# Side-chain replacements in a minibinder for a BlaI/MecI/CopY family regulator

Target, a bacterial BlaI/MecI/CopY family transcriptional regulator: MTFRIRPGKTGVALRLHDLEAEIMDVVWSRKLRRFAVSDVLAVLEKRREVAYTTVMTTVARLHDKGLLSRERDGKRYLYSACGDREEFLQSTAREVFESLGAPAGRESLALLVETVSSADTSTLDELEQLIQLRRKELGS

Starting minibinder: NSSSSSSSILRRYLREFRRILANFLRKEISKALIELVEEIGGSELSEELAQKVKKVAFKLADKIAEKVVKKIKKEMQ

In silico complex, binder last:
Amino acid sequence: MTFRIRPGKTGVALRLHDLEAEIMDVVWSRKLRRFAVSDVLAVLEKRREVAYTTVMTTVARLHDKGLLSRERDGKRYLYSACGDREEFLQSTAREVFESLGAPAGRESLALLVETVSSADTSTLDELEQLIQLRRKELGS
Amino acid sequence: NSSSSSSSILRRYLREFRRILANFLRKEISKALIELVEEIGGSELSEELAQKVKKVAFKLADKIAEKVVKKIKKEMQ
Repeated sequence: MTFRIRPGKTGVALRLHDLEAEIMDVVWSRKLRRFAVSDVLAVLEKRREVAYTTVMTTVARLHDKGLLSRERDGKRYLYSACGDREEFLQSTAREVFESLGAPAGRESLALLVETVSSADTSTLDELEQLIQLRRKELGS
Repeated sequence: NSSSSSSSILRRYLREFRRILANFLRKEISKALIELVEEIGGSELSEELAQKVKKVAFKLADKIAEKVVKKIKKEMQ
């Protein structure tokens, strides 16, 4: 079975290109709330040259990927992060776990073990040892 | 070059993601593996065996998280 990360708001965001990641780092690290594109631009310009339109396009893409929400404020949008960095990463980790075919339970564990063990027999040896220890415990 | 700086941010980001994913997987895999081994025997595990099961679950979780991050890094190239 081929492992795949399903596309989703949070899953797609982990494959960010350089500017997307930089913008989210600014938003989370500076704890920006209800911000305009110009607020992010002001921070980025202290570090390097970047065009307003490039930042605007990238912020809009982050909204489309589900990392930012927005509301109209006259002729512009104001943006907010949908969660902090840890909440985003935890949500993404949950999606990755689910994409491995692993809802909670025995069948899911078997698929996870098979996926990892196909190239690493040491894990299978350790699982076998656990089974033998369980049998020994019961025979006492 | 700007690509070098952004690469550093992404590498740090993926390292943090790997850690969070591994912690989440450790919890979920430990629970599932303990339940499986208990069901085999029809009774609760001894504390000693439960700790050994957790050790294996943690190792498995860490391997899966590493594999996931490796795949993500490959797809980013």

All structures and binding changes here are a model's predictions for each variant, not measurements.

## F17→Y

In the binder's first helix, F17 rests against target L14, L89, T92 and A93. What does adding a hydroxyl to its ring do?

The design is predicted to bind more weakly than the starting sequence, which remains the current lead. Its placement is too uncertain to read contacts from, but a hydroxyl may be costly to bury in this largely nonpolar patch.

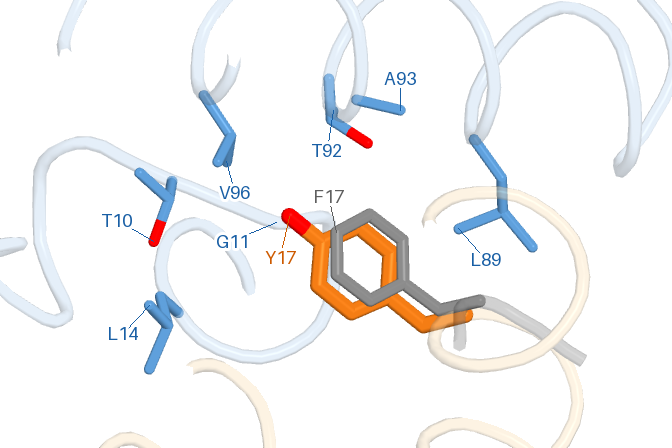
F17→Y among target L14, L89, T92 and A93, with the old side chain gray, the new one orange and target residues blue. In every panel, a dashed line is a polar contact in that particular model; only those that persist from model to model count as bonds in the text.

## L33→I

Binder L33, further along the first helix, touches target L109 and L127. Does moving its branch closer to the backbone matter?

Predicted affinity is about the same, and the current lead stays. Isoleucine keeps L109 but loses L127, and binder E38 loses a backbone hydrogen bond to target R134. Neither loss appears decisive.

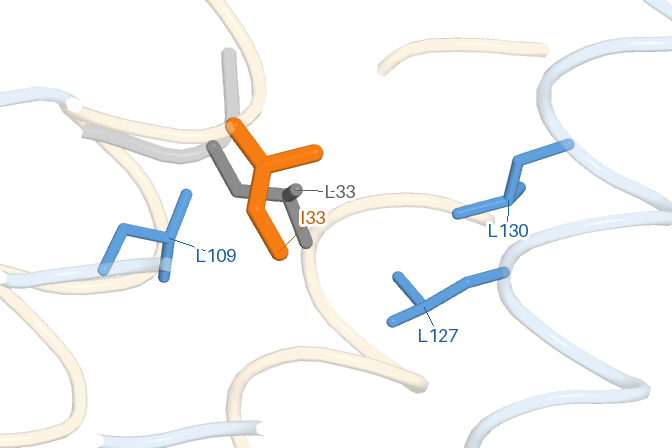
L33→I near target L109, L127 and L130.

## L49→F

In the binder's second helix, L49 lies against target L133 and R134. How does an aromatic ring fare here?

Predicted binding hardly moves, so leucine stays. The ring touches target L130 and L133, while binder V53 loses L130. Contacts seem to be redistributed with no net benefit.

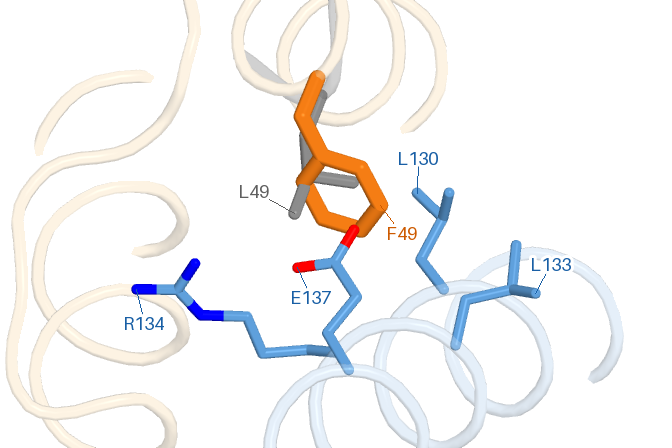
L49→F beside target L130, L133 and R134.

## I29→L, E39→Q and L60→F

Binder I29 touches target L112, E39 forms a salt bridge with target R106, and L60, in the second helix, meets target V116. What follows from replacing all three?

The design is predicted to bind about as tightly as the current lead and is set aside. L29 keeps L112, Q39 hydrogen-bonds to R106, and F60 spreads across target V113, V116, T123, L124 and L127. Broader packing might offset the lost salt bridge, or each replacement might matter little.

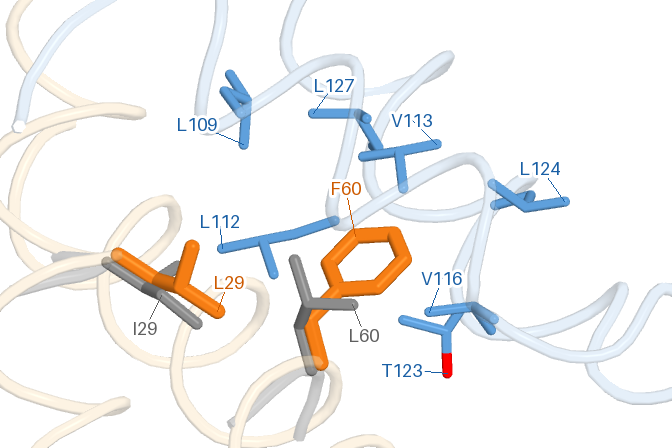
L60→F and I29→L near target L112, V113, V116 and L127.

## F17→N

What if binder F17, lying against target L14, L89, T92 and A93, becomes a small, polar asparagine?

Predicted affinity is far lower, and the replacement is dropped. The model cannot place this binder reliably. Asparagine probably leaves the patch underfilled and its own amide short of hydrogen-bond partners.

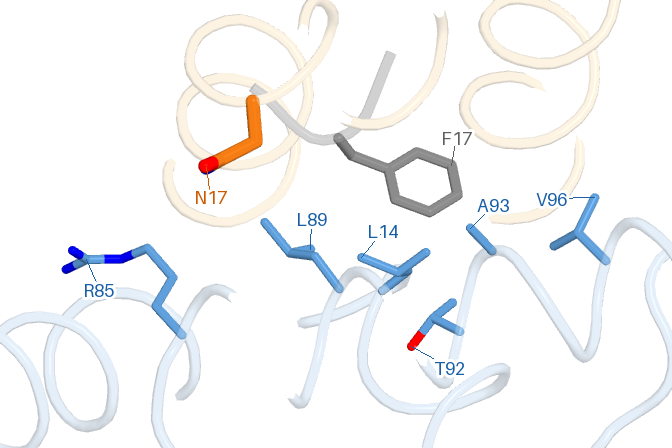
F17→N near target L14, L89, T92 and A93, with the variant overlaid on the earlier design's pose.

## I20→Y

One turn beyond F17, binder I20 contacts target L89 and Q90. What does tyrosine do in its place?

It is predicted to boost binding greatly, and this design becomes the current lead. Y20 keeps both contacts and hydrogen-bonds to target E86. Nearby, binder Y13 gains a hydrogen bond to target D25, and binder E16 a salt bridge to target R85. Tyrosine plausibly suits this mixed surface by offering a ring to the leucine and a polar tip to its neighbors.

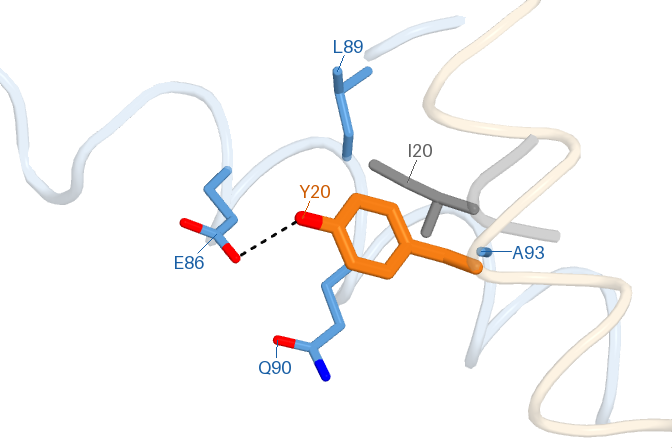
I20→Y beside target E86, L89 and Q90.

## K63→L

In the second helix, binder K63 lies along target V116 and forms a salt bridge with target D120. How does an uncharged leucine compare?

The design is predicted to bind much more weakly, so lysine stays. L63 touches V116, D120 and T123 but cannot pair with the aspartate, and the distant hydrogen bond between binder Y13 and target D25 also disappears. Setting a hydrocarbon where a positive charge met D120 is the likely cost.

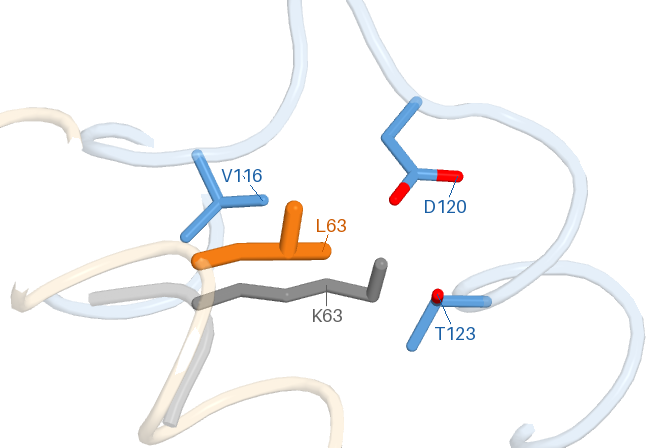
K63→L near target V116, D120 and T123.

## E28→W

Binder E28, midway along the first helix, touches target F97. What happens when this acid becomes tryptophan?

Predicted affinity is higher, making this the current lead. Binder W28 contacts target F97, A102, G105, S108, L109 and L112, and hydrogen-bonds to the backbone of A102. The broad indole appears to fill a mostly nonpolar hollow that glutamate left open.

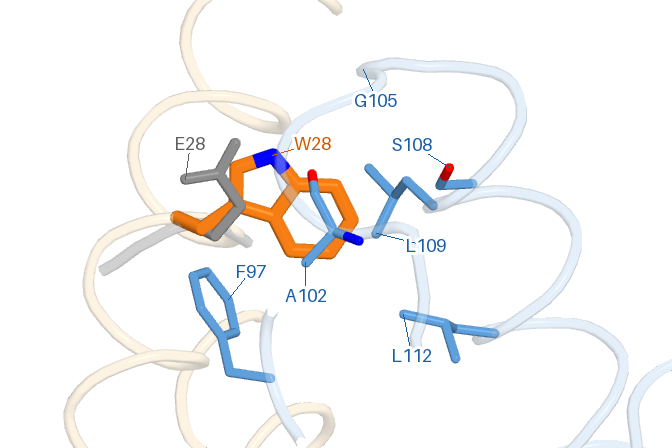
E28→W among target F97, A102, G105, S108, L109 and L112.

## L60→M

Binder L60 now touches target V113 and V116. Does a more flexible methionine change anything?

Predicted binding is essentially unchanged, and leucine is retained. M60 keeps V113 and trades V116 for T123. Together with the earlier phenylalanine, this suggests that the site accepts several hydrophobic shapes.

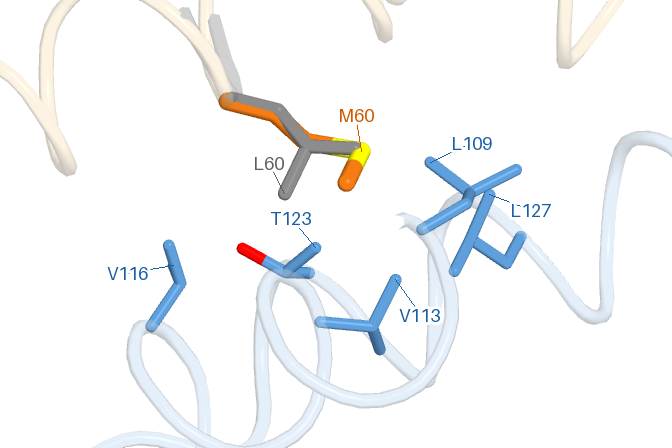
L60→M near target V113, V116 and T123.

## Y20→F, I29→R and E38→I

Binder Y20 rests on target L89 and Q90, though its hydrogen bond to E86 is not seen in the current lead. Binder I29 now meets target L109, and E38 makes a backbone hydrogen bond with target R134. What is the joint effect of these replacements?

They are predicted to diminish binding sharply and are discarded. No dependable pose emerges. Arginine's charge beside L109 is a reasonable suspect, but the missing hydroxyl at 20 or the isoleucine at 38 could also contribute.

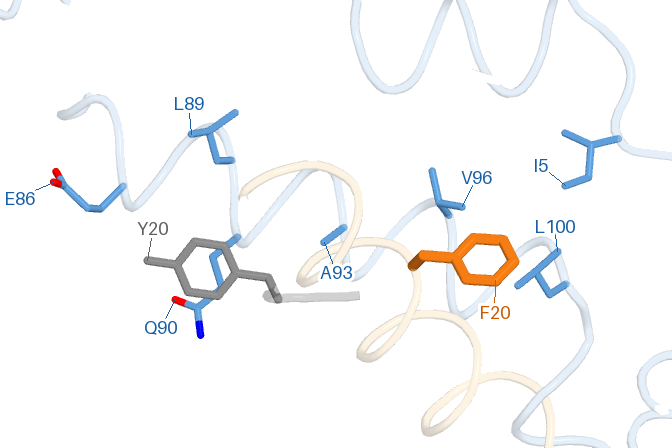
Y20→F near target E86, L89 and Q90, with the variant overlaid on the earlier design's pose.

## Y13→M, F17→M and E75→Q

Binder Y13 hydrogen-bonds to target D25 and touches target L16, W28, R85 and L89. Binder F17 meets target L14, T92, A93 and V96, while E75 only grazes target T10. How does the design fare with two methionines and a glutamine?

Predicted affinity holds about level, leaving the current lead in place. M13 keeps target W28 and L89, M17 keeps T92 and A93, and Q75 makes no lasting contact. In this combination the rings seem dispensable, perhaps because methionine preserves the nonpolar packing.

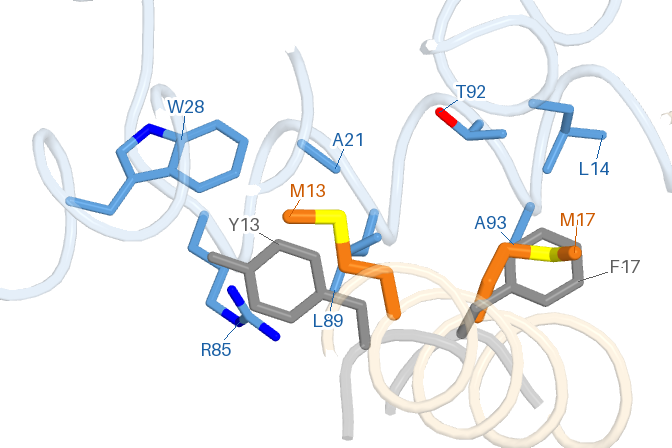
Y13→M and F17→M near target W28, L89, T92 and A93.

## I64→V

Binder I64, in the second helix, sits against target L112 and V116. What does removing one carbon do?

The design is predicted to bind about as well, and isoleucine stays. Valine reaches the same residues, so the extra carbon apparently adds little.

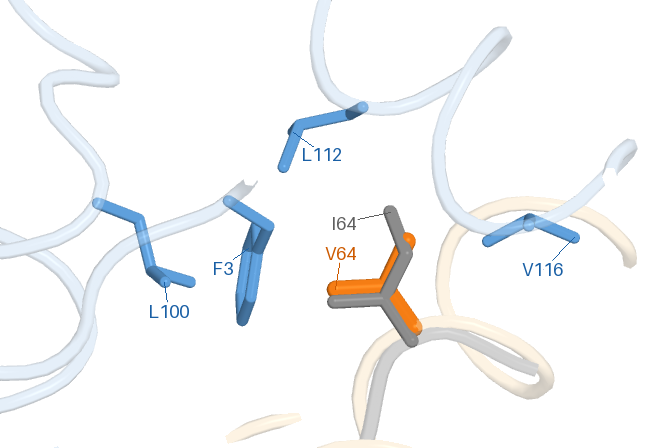
I64→V beside target L112 and V116.

## F17→Y, L45→V and E75→D

Binder F17 contacts target L14, T92, A93 and V96. L45, in the binder's loop, touches target R134, and E75 skims target T10. What results from tyrosine at 17 with shorter side chains at 45 and 75?

Predicted affinity is much lower, and none is carried forward. Y17 and V45 keep their predecessors' contacts, and D75 has no stable partner, so these contacts do not explain the drop. A buried hydroxyl would fit the earlier F17→Y result, although this design does not isolate it.

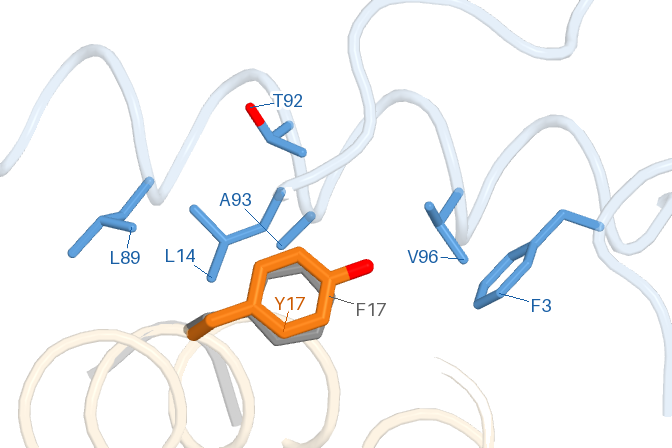
F17→Y among target L14, T92, A93 and V96.

## Y20→D, F24→E and W28→F

Along the first helix, binder Y20 covers target L89 and Q90, F24 covers target Q90, A93, R94 and F97, and W28 occupies the hollow between target F97 and L112. What do two acids and a smaller ring do here?

The design is predicted to bind far more weakly and is dropped. D20 makes only glancing contact, E24 exchanges its packing for a salt bridge with R94, and F28 retains just F97, A102 and L112. The new ion pair probably cannot repay so much lost packing, though each replacement's share is unknown.

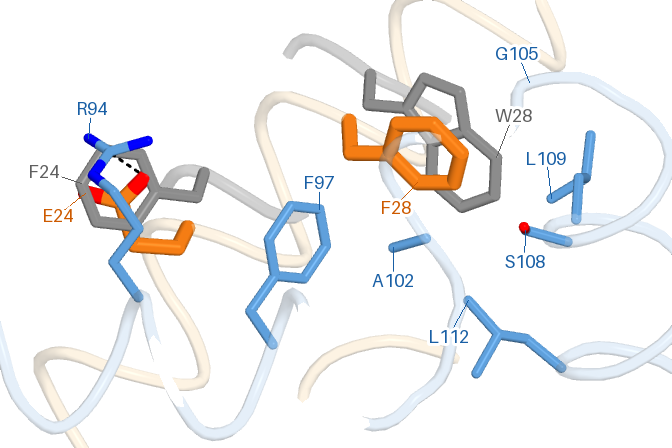
W28→F and F24→E near target R94, F97, A102 and L112.

## I9→R

Early in the first helix, binder I9 touches target A21, E22 and D25. How does arginine fare on this acidic surface?

It is predicted to diminish binding, so isoleucine stays. R9 does form a salt bridge with D25, but it loses E22, and binder S6, L10 and Y13 lose contact with target E22, A21 and W28, respectively. An exposed ion pair may be worth less than the close fit it disturbs.

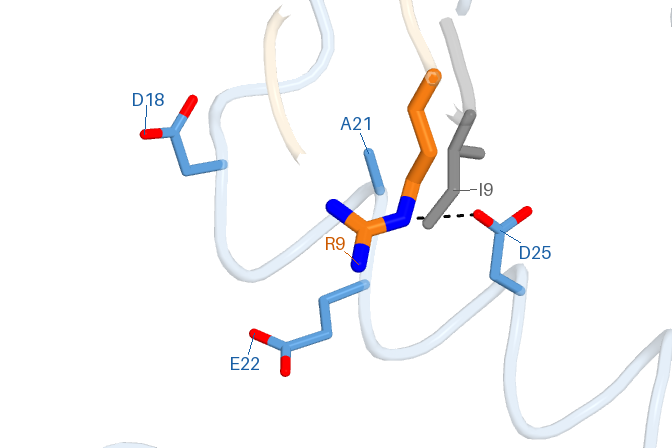
I9→R beside target A21, E22 and D25.

## S6→A, A32→E and L36→M

In the first helix, binder S6 touches target D18 and E22, A32 just brushes target L109, and L36 lies against target R106. What do these three replacements do together?

The design is predicted to bind more tightly and becomes the current lead. A6 and M36 keep the same partners, while E32 reaches target G105 and L109. That added reach may help, as may alanine's preference for helices, but no replacement can be credited alone.

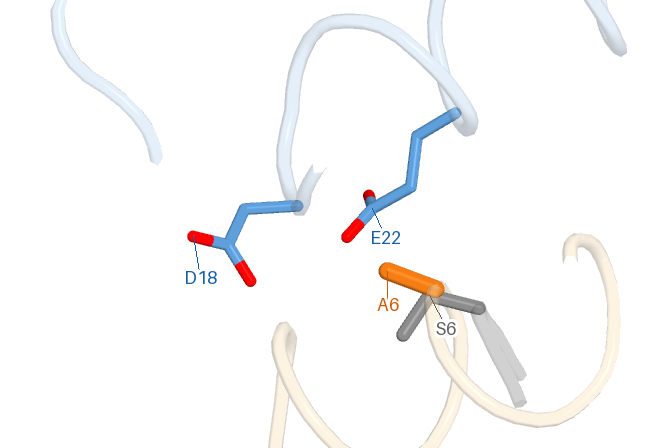
S6→A beside target D18 and E22.

## F24→V

Binder F24 spans target Q90, A93, R94 and F97. What happens with a smaller side chain that is still hydrophobic?

Predicted affinity is lower, and phenylalanine is kept. V24 reaches only F97. As the design with glutamate here also suggests, this position seems to need a side chain broad enough to cover the target helix.

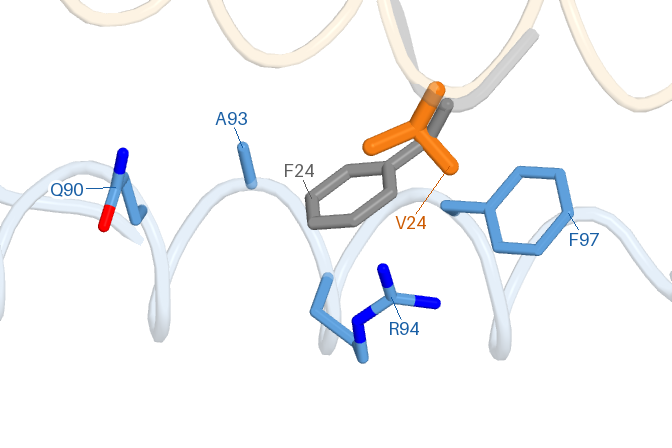
F24→V near target Q90, A93, R94 and F97.

## S30→T

Binder S30, in the first helix, has no persistent contact with the target. Does an added methyl group register?

Predicted binding stays much the same, and serine remains. Threonine also makes no lasting contact, which probably explains the indifference.

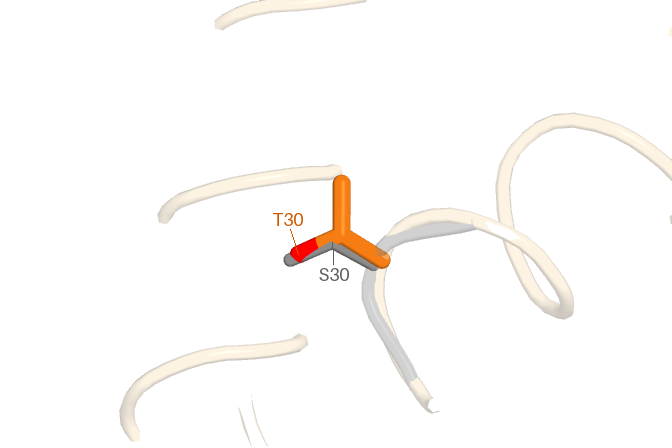
S30→T, with no target residue close enough to be drawn.

## The final design and what the target favors

The best design carries S6→A, I20→Y, E28→W, A32→E and L36→M. It is predicted to bind much more tightly than the starting minibinder, and its interface is modelled with confidence.

Final sequence: NSSSSASSILRRYLREFRRYLANFLRKWISKELIEMVEEIGGSELSEELAQKVKKVAFKLADKIAEKVVKKIKKEMQ

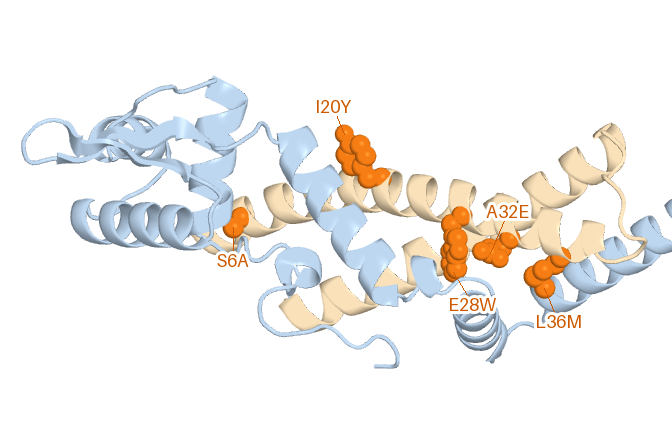
The final complex, with the target pale blue, the binder pale orange and side chains that differ from the start shown as orange spheres.

The predictions favor large side chains along the binder's first helix: tyrosine at 20 over target L89 and Q90, phenylalanine at 24 across target A93, R94 and F97, and tryptophan at 28 between target F97 and L112. Binder position 17 is best kept nonpolar, with phenylalanine or possibly methionine, and isoleucine is preferred to arginine at 9. In the second helix, lysine at 63 is favored opposite target D120. A6, E32 and M36 are supported only as a set, while binder positions 33, 49, 60 and 64 tolerate the hydrophobic alternatives tried.

The predictions argue against polar groups at binder position 17, a smaller side chain at 24 and loss of the charge at 63. They also discourage trading close packing for a salt bridge, since both designs that made this exchange are predicted to bind more weakly.